Side-chain replacements in a nanobody against a DUF2917 domain-containing protein

The target was a DUF2917 domain-containing protein from Anaerolineae.

Target sequence: MATPDAKRITHTMERLSKCKIELLKGYARSEKRHSQMLRIVSGTAWVSMDGEDRILQPGEELKLSHGKHQAVISATGDAPLVYEFCDCQE

Starting nanobody, numbered sequentially along the chain: QVQLVETGGGLVQPGGSLKLSCAASGSSVSNYMNGWYRQAPGKQRELVATMISKYPINSEDSVKGRFTISRDNAKNTVYLQMNSLKPEDTAVYYCNAISKYNAGRDYWGQGTQVTVSS

Here is the predicted structure of the unmutated complex.
């Protein structure tokens, strides 16, 4: 049996604009941590930093403080996740 | 790194049930977002269900209410309970693990065949 196409599972994202990223449900993305402020625009996010998990709803923010590992972000609800970083220039 | 082995597939009549197991070794399943995917002949692989630690589980609309993902950390095993099986559920089922520390690291089992005869 052929192996699954990993690009369709782990790397499917769309940049909706210069500053907004969309993830489909079931997909995850790593983000570097530079103390930037993550904000959820729509959908529901699971965010893991150094093994600590959180669920974020639209409008909620989380500082991606420096740490040992990257932050891992995934959509957890039925709708696609849209998120942005608050200091991004359009 | 984690190795994943699926078992529990087989031939079942419509309306029947199966429980798939995904035994993990080399790392704890609690370090991962766990998922089940399926691929029918001639079709693209699709998400069936995902499980995140202590948070809600996503599932595909066509299997909602019929399929339930669960996890037993002590046995280091992820499960998929499949009820009310239909011929369209026929596929190879794969378990998947995505690291909580780096999403670029995902792991797949070799799959287990589920066949629902009409």
């Amino acid at each position: 049996m052929a192996t699954p196409d990993a690009k369709r599972i782990t790397h499917t994202m769309e940049r909706l604009s210069k500053c907004k990223i969309e993830l489909l449900k079931g997909y995850a993305r790593s983000e570097k941590r530079h103390s930037q402020m993550l904000r959820i625009v729509s959908g529901t996010a699971w965010v893991s930093m150094d093994g600590e998990d959180r669920i974020l709803q639209p409008g909620e923010e989380l500082k991606l403080s420096h740490g040992k590992h990257q932050a891992v972000i995934s959509a957890t609800g039925d709708a696609p996740l849209v998120y942005e970083f608050c200091d991004c220039q359009e | 790194q984690v190795q994943l082995v699926e078992t529990g597939g087989g031939l079942v009549q419509p309306g029947g049930s199966l429980k798939l197991s995904c035994a993990a070794s080399g790392s704890s399943v609690s370090n991962y977002m766990n998922g089940w995917y399926r691929q029918a002949p001639g079709k693209q692989r699709e998400l069936v269900a995902t499980m995140i630690s202590k948070y809600p589980i996503n599932s595909e609309d066509s299997v909602k209410g019929r399929f339930t993902i669960s996890r037993d950390n002590a046995k280091n095993t992820v499960y998929l309970q499949m009820n009310s099986l239909k011929p369209e559920d026929t596929a190879v089922y794969y378990c998947n693990a995505i690291s909580k520390y780096n999403a670029g690291r995902d792991y797949w089992g070799q799959g287990t065949q589920v066949t629902v005869s009409s």

All structures were computational models of the complex, and all outcomes were predicted from them rather than measured.

The first trial, Y101→Q in CDR3, gave a large predicted loss against the starting design. The tyrosine had rested against target D50, G51 and H69, whereas the glutamine variant could not be placed reliably. A flexible amide was probably a poor substitute for a broad ring against these loops.

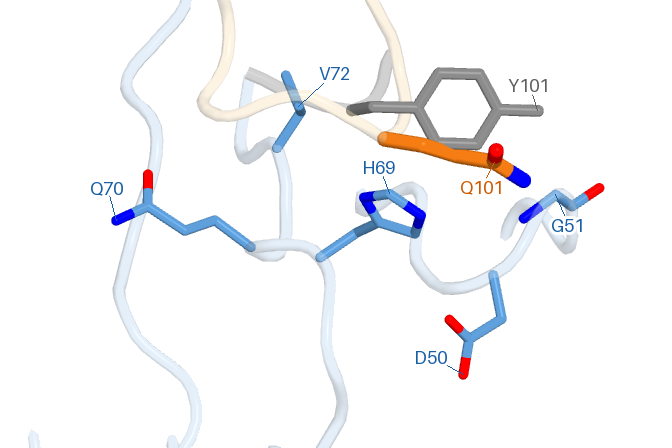
Y101→Q beside target D50, G51 and H69, with the old side chain gray, the new one orange and target residues blue. In every panel, a dashed line is a polar contact in that particular model; the text follows the consensus of the predictions, so the two can differ.

A103→N, also in CDR3, ranked far worse. The alanine had fitted against target A28, R29 and S30, with a backbone hydrogen bond to S30. Asparagine yielded no dependable binding mode, suggesting that this close approach left little room for a larger, polar group.

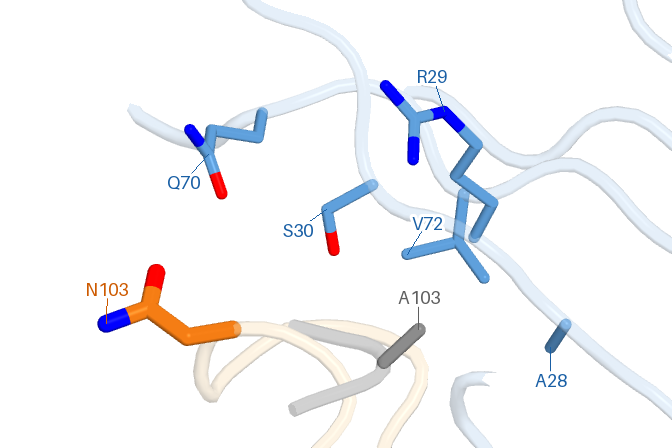
A103→N laid onto the earlier pose, near target A28, R29 and S30.

N58→T in CDR2 left the ranking essentially unchanged and was not kept. The asparagine had contacted target T76 and hydrogen-bonded to the G77 backbone, while threonine bonded to T76 instead. One polar contact apparently compensated for the other.

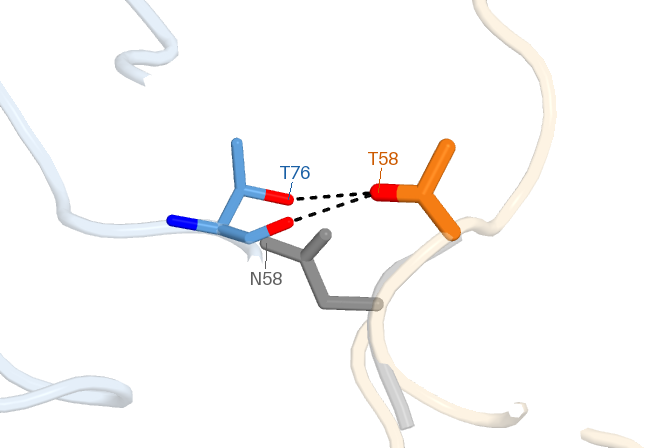
N58→T beside target T76, with the old binder laid onto the new pose.

With Y55→H in CDR2, the nanobody was less likely to bind, by the model. The tyrosine had lain against target I55, and the variant's placement was uncertain. The smaller, more polar imidazole may have covered this hydrophobic strand residue less well.

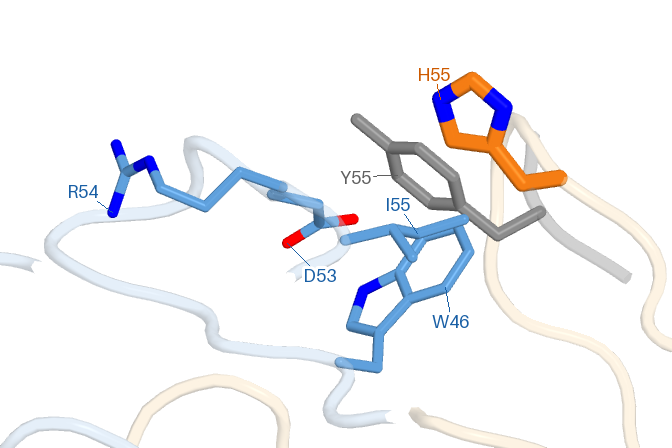
Y55→H near target W46, D53, R54 and I55.

Y55→S also ranked worse. Serine removed the ring that had met target I55, and no convincing complex emerged. Both results at this position were consistent with a need for tyrosine's large packing surface.

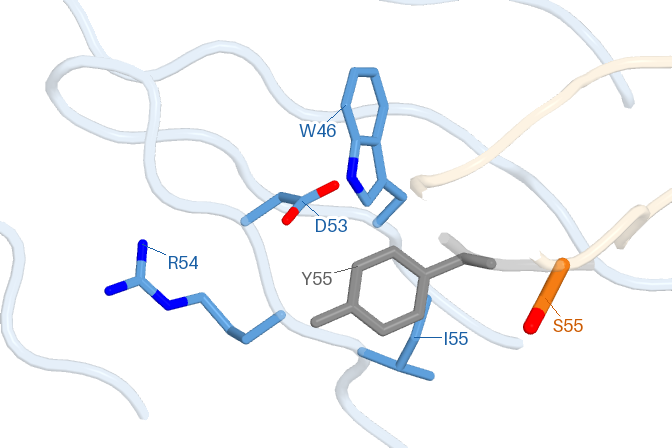
Y55→S near target W46, D53, R54 and I55.

D106→N in CDR3 produced a predicted gain, and this variant became the incumbent. The aspartate had only grazed target A6, I9 and T10; the asparagine held no persistent contact in this model, and binder Y37 lost its packing against target I9. The contacts did not explain the gain, although removing an unpaired charge near the interface may have helped.

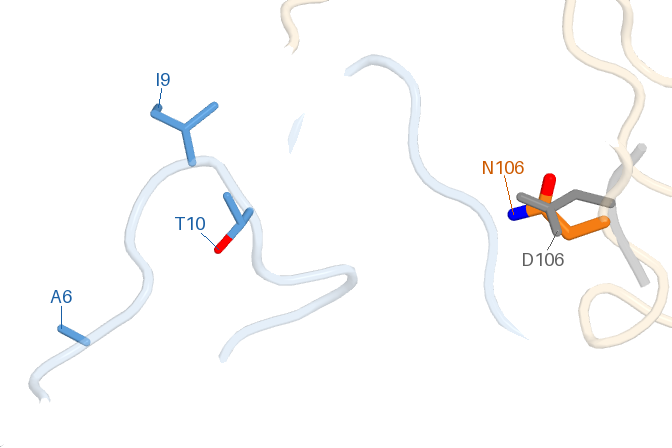
D106→N near target A6, I9 and T10.

I52→F in CDR2 was far inferior to the new incumbent by the score. The isoleucine had packed against target W46, but the phenylalanine variant had no well-defined position. Since both residues are hydrophobic, size or shape was the likelier cause.

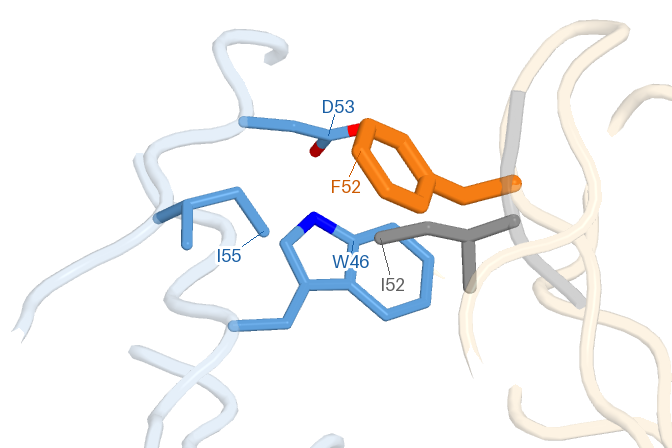
I52→F beside target W46, D53 and I55.

A large predicted loss followed I98→V in CDR3. The isoleucine had reached target A28, and with valine the model settled on no reliable arrangement. A side chain shorter by one carbon may have been unable to meet so small a partner.

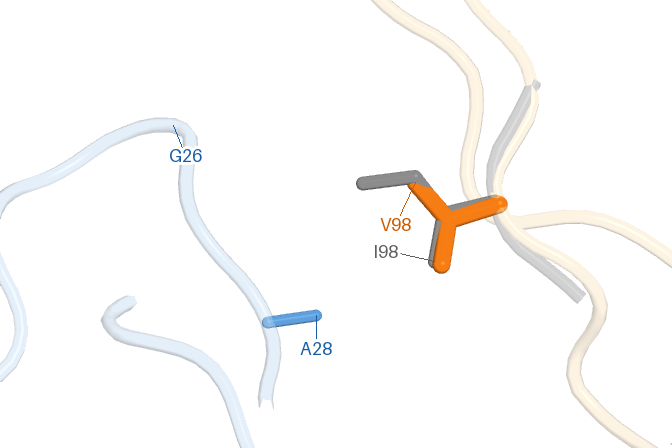
I98→V laid onto the earlier pose, near target G26 and A28.

I98→L likewise ranked far worse. Leucine preserved the volume that had been set against target A28, yet the complex again became uncertain. Together with the valine result, this suggested that both the length and the branching of isoleucine mattered.

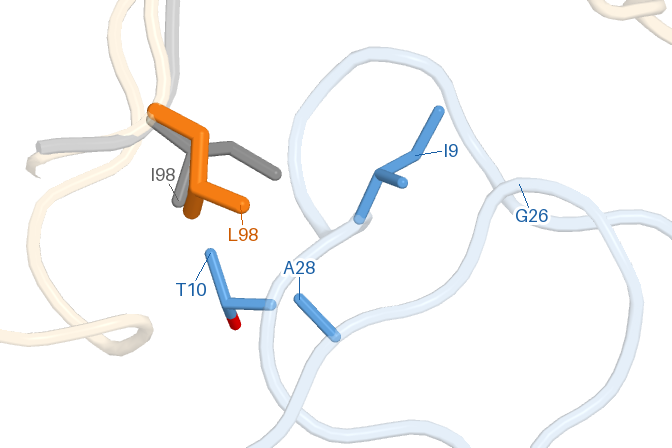
I98→L near target I9, T10, G26 and A28.

By the model, S53→H in CDR2 made binding much less likely. The serine had just brushed target D53, and the histidine variant could not be positioned with confidence. So marginal a contact did not account for the loss, though the added ring may have crowded the site.

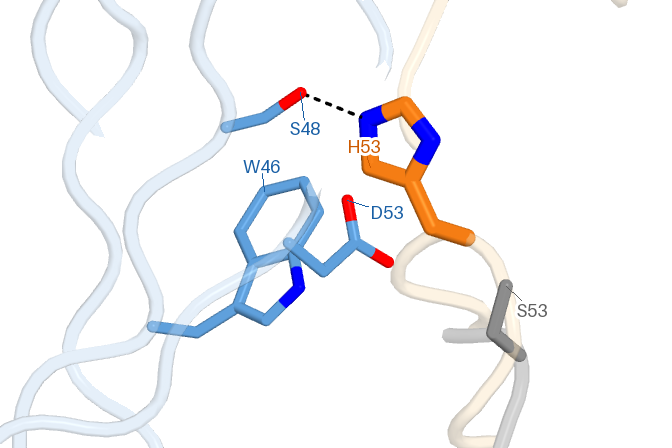
S53→H near target W46, S48 and D53.

N58→Y was superior by the score and was carried forward with D106→N. The asparagine had touched target T76 and hydrogen-bonded to the backbone of A75 and G77; tyrosine instead lay against T76 and G77. The nanobody shifted, bringing its L47, I52 and I98 against target G77, D53 and W46, respectively. Binder M33 lost target S74, binder L47 lost target K25, and binder D61 moved away from the like-charged target D78. The gain may have come from a flat ring covering the exposed backbone around a glycine, from the rearranged packing, or from reduced repulsion.

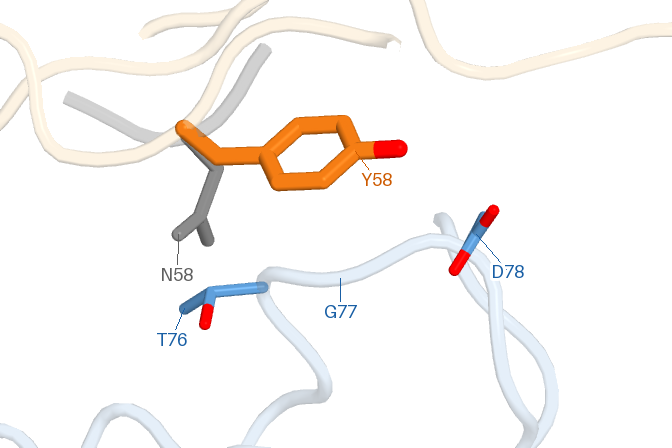
N58→Y beside target T76, G77 and D78, with the old binder laid onto the new pose.

Repeated on this incumbent, I98→V ranked worse. The isoleucine now contacted both target A28 and W46, whereas valine scarcely reached A28. The pose moved and binder W108 parted from target G26, consistent with a side chain too short to support the surrounding interface.

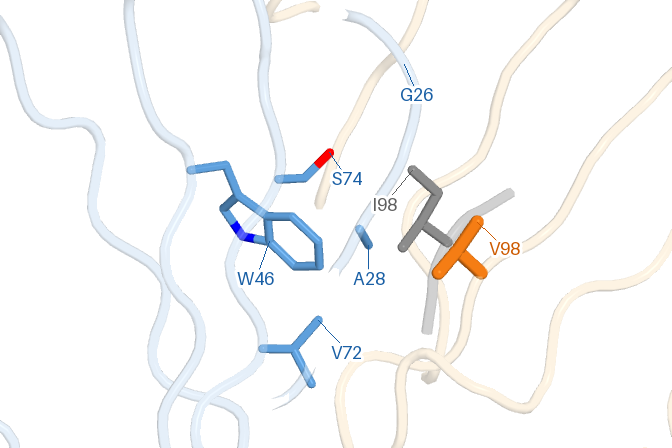
I98→V near target G26, A28 and W46.

I52→F on the same background gave a large predicted loss. The isoleucine had nestled among target W46, D53 and I55, and no trustworthy pose was found with phenylalanine. The rigid ring probably fitted poorly between these strand residues.

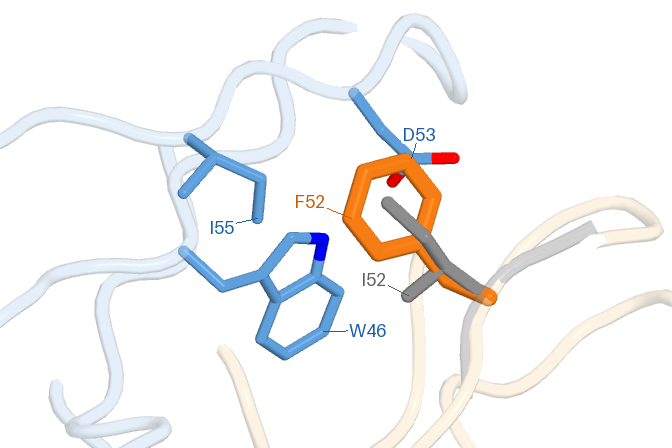
I52→F laid onto the earlier pose, near target W46, D53 and I55.

S53→G made no appreciable difference to the ranking, and the incumbent stood. Neither serine nor glycine kept a contact with the target. The hydroxyl thus appeared dispensable, and the earlier histidine result more likely reflected a limit on size.

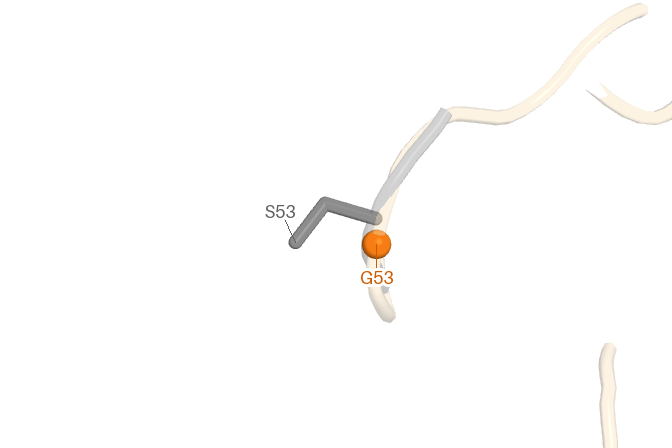
S53→G, with no target residue close enough to be drawn.

M33→Y in CDR1 was far inferior by the score. The methionine had leaned on target W46, while the tyrosine variant lacked a credible placement. A flexible chain could presumably adapt to the indole in a way that a bulky phenol could not.

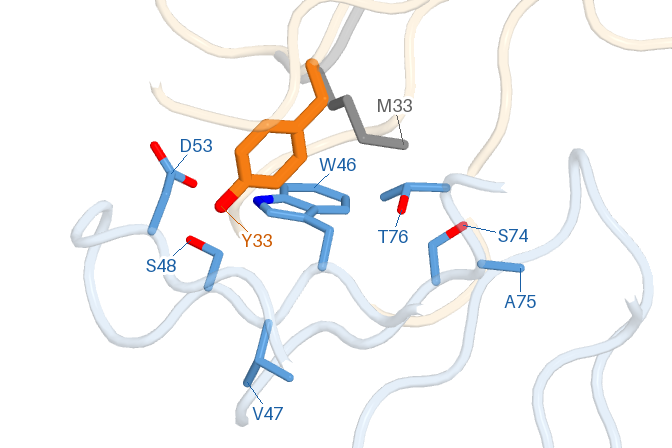
M33→Y laid onto the earlier pose, near target W46, S48 and S74.

R105→Q in CDR3 ranked better and joined the two retained replacements in the incumbent. Neither arginine nor glutamine engaged the target consistently, so direct contacts offered no explanation. An indirect effect on charge or loop conformation was possible.

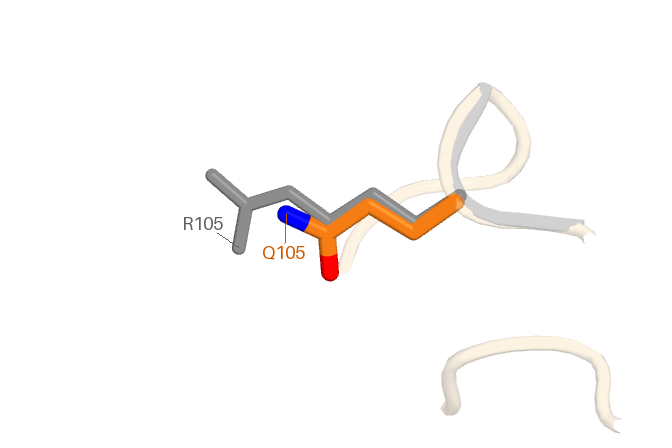
R105→Q, with no target residue within drawing range.

With that glutamine in place, I52→F was less likely to bind than the incumbent, by the model. Phenylalanine kept the isoleucine's contacts with target W46 and D53 but lost I55. As the nanobody moved, its M33 met target S74, its L47 left target G77 for K25, and its E60 formed a salt bridge with that lysine. Binder Y37 no longer packed against target G26, and binder R45 lost its backbone hydrogen bond to target K25. The ring seemed to be accommodated only at the cost of a less favorable overall fit.

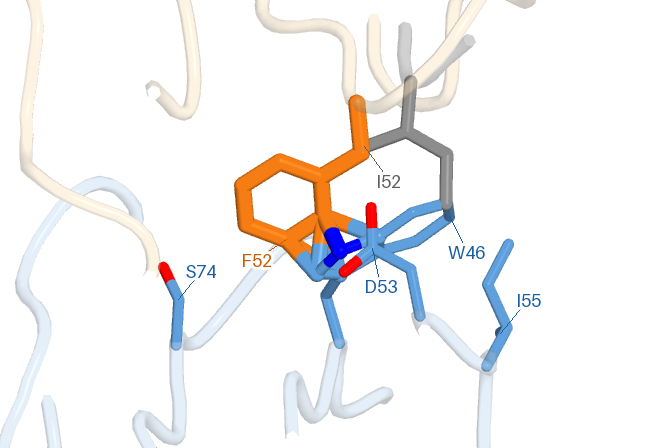
I52→F near target W46, D53, I55 and S74.

I98→V on the same incumbent brought a predicted loss. Packing against target A28 and W46 again dwindled to a faint touch on A28. In the shifted pose, binder Y58 gained packing and a hydrogen bond with target D78, but binder D61 also approached that acidic residue. Binder R45 lost its bond to target K25, and binder L47 its contacts with target G77 and D78. A small loss of central packing had apparently disturbed the framework contacts as well.

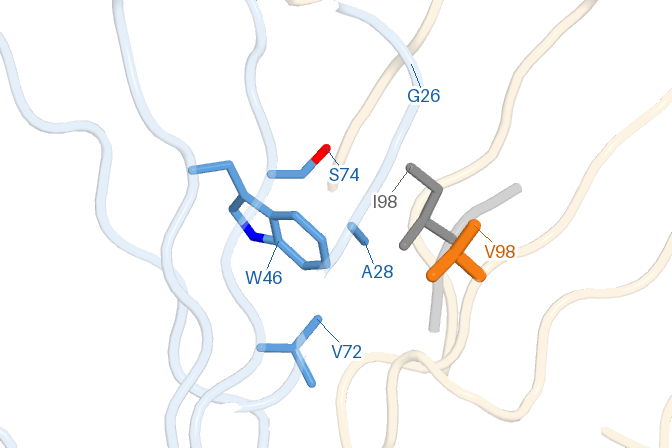
I98→V near target A28, W46, V72 and S74.

The best design overall was D106→N + N58→Y + R105→Q. It ranked far better than the starting nanobody, and its interface was predicted with moderate confidence.

Final sequence: QVQLVETGGGLVQPGGSLKLSCAASGSSVSNYMNGWYRQAPGKQRELVATMISKYPIYSEDSVKGRFTISRDNAKNTVYLQMNSLKPEDTAVYYCNAISKYNAGQNYWGQGTQVTVSS

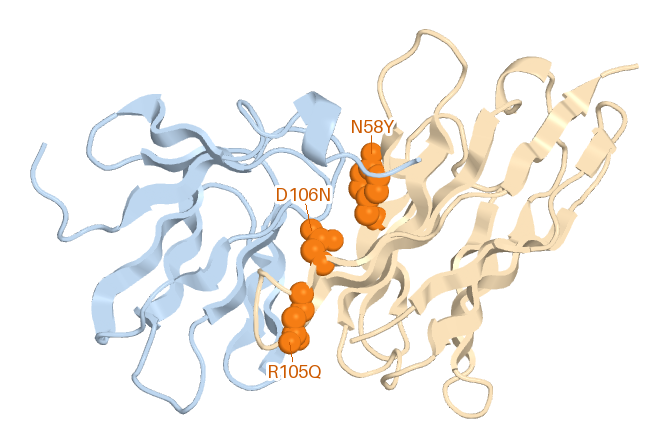
The final complex, with the target pale blue, the binder pale orange and the side chains that differ from the start as orange spheres.

The predictions favored a binder that surrounded target W46 with nonaromatic hydrophobic side chains: methionine at 33 and isoleucine at 52 and 98, the last also reaching target A28. They favored binder tyrosines at 58, against the target T76–G77 loop, at 101, against target D50, G51 and H69, and at 55, which met target I55 in the starting model. A small alanine suited binder position 103, close to target A28–S30. In the final model, binder K100 also formed a salt bridge with target D53, and framework Y37, R45 and L47 held the target loops at K25–G26 and G77–D78, although none of these binder positions was varied.

Neutral amides were preferred to the original charges at binder positions 105 and 106, for reasons that remained unclear, though N106 hydrogen-bonded to the target G26 backbone in the final model. The binder changes to avoid, by these predictions, were rings at 33, 52 or 53, a shorter or differently branched chain at 98, a larger polar residue at 103, and smaller polar substitutes for the tyrosines at 55 and 101.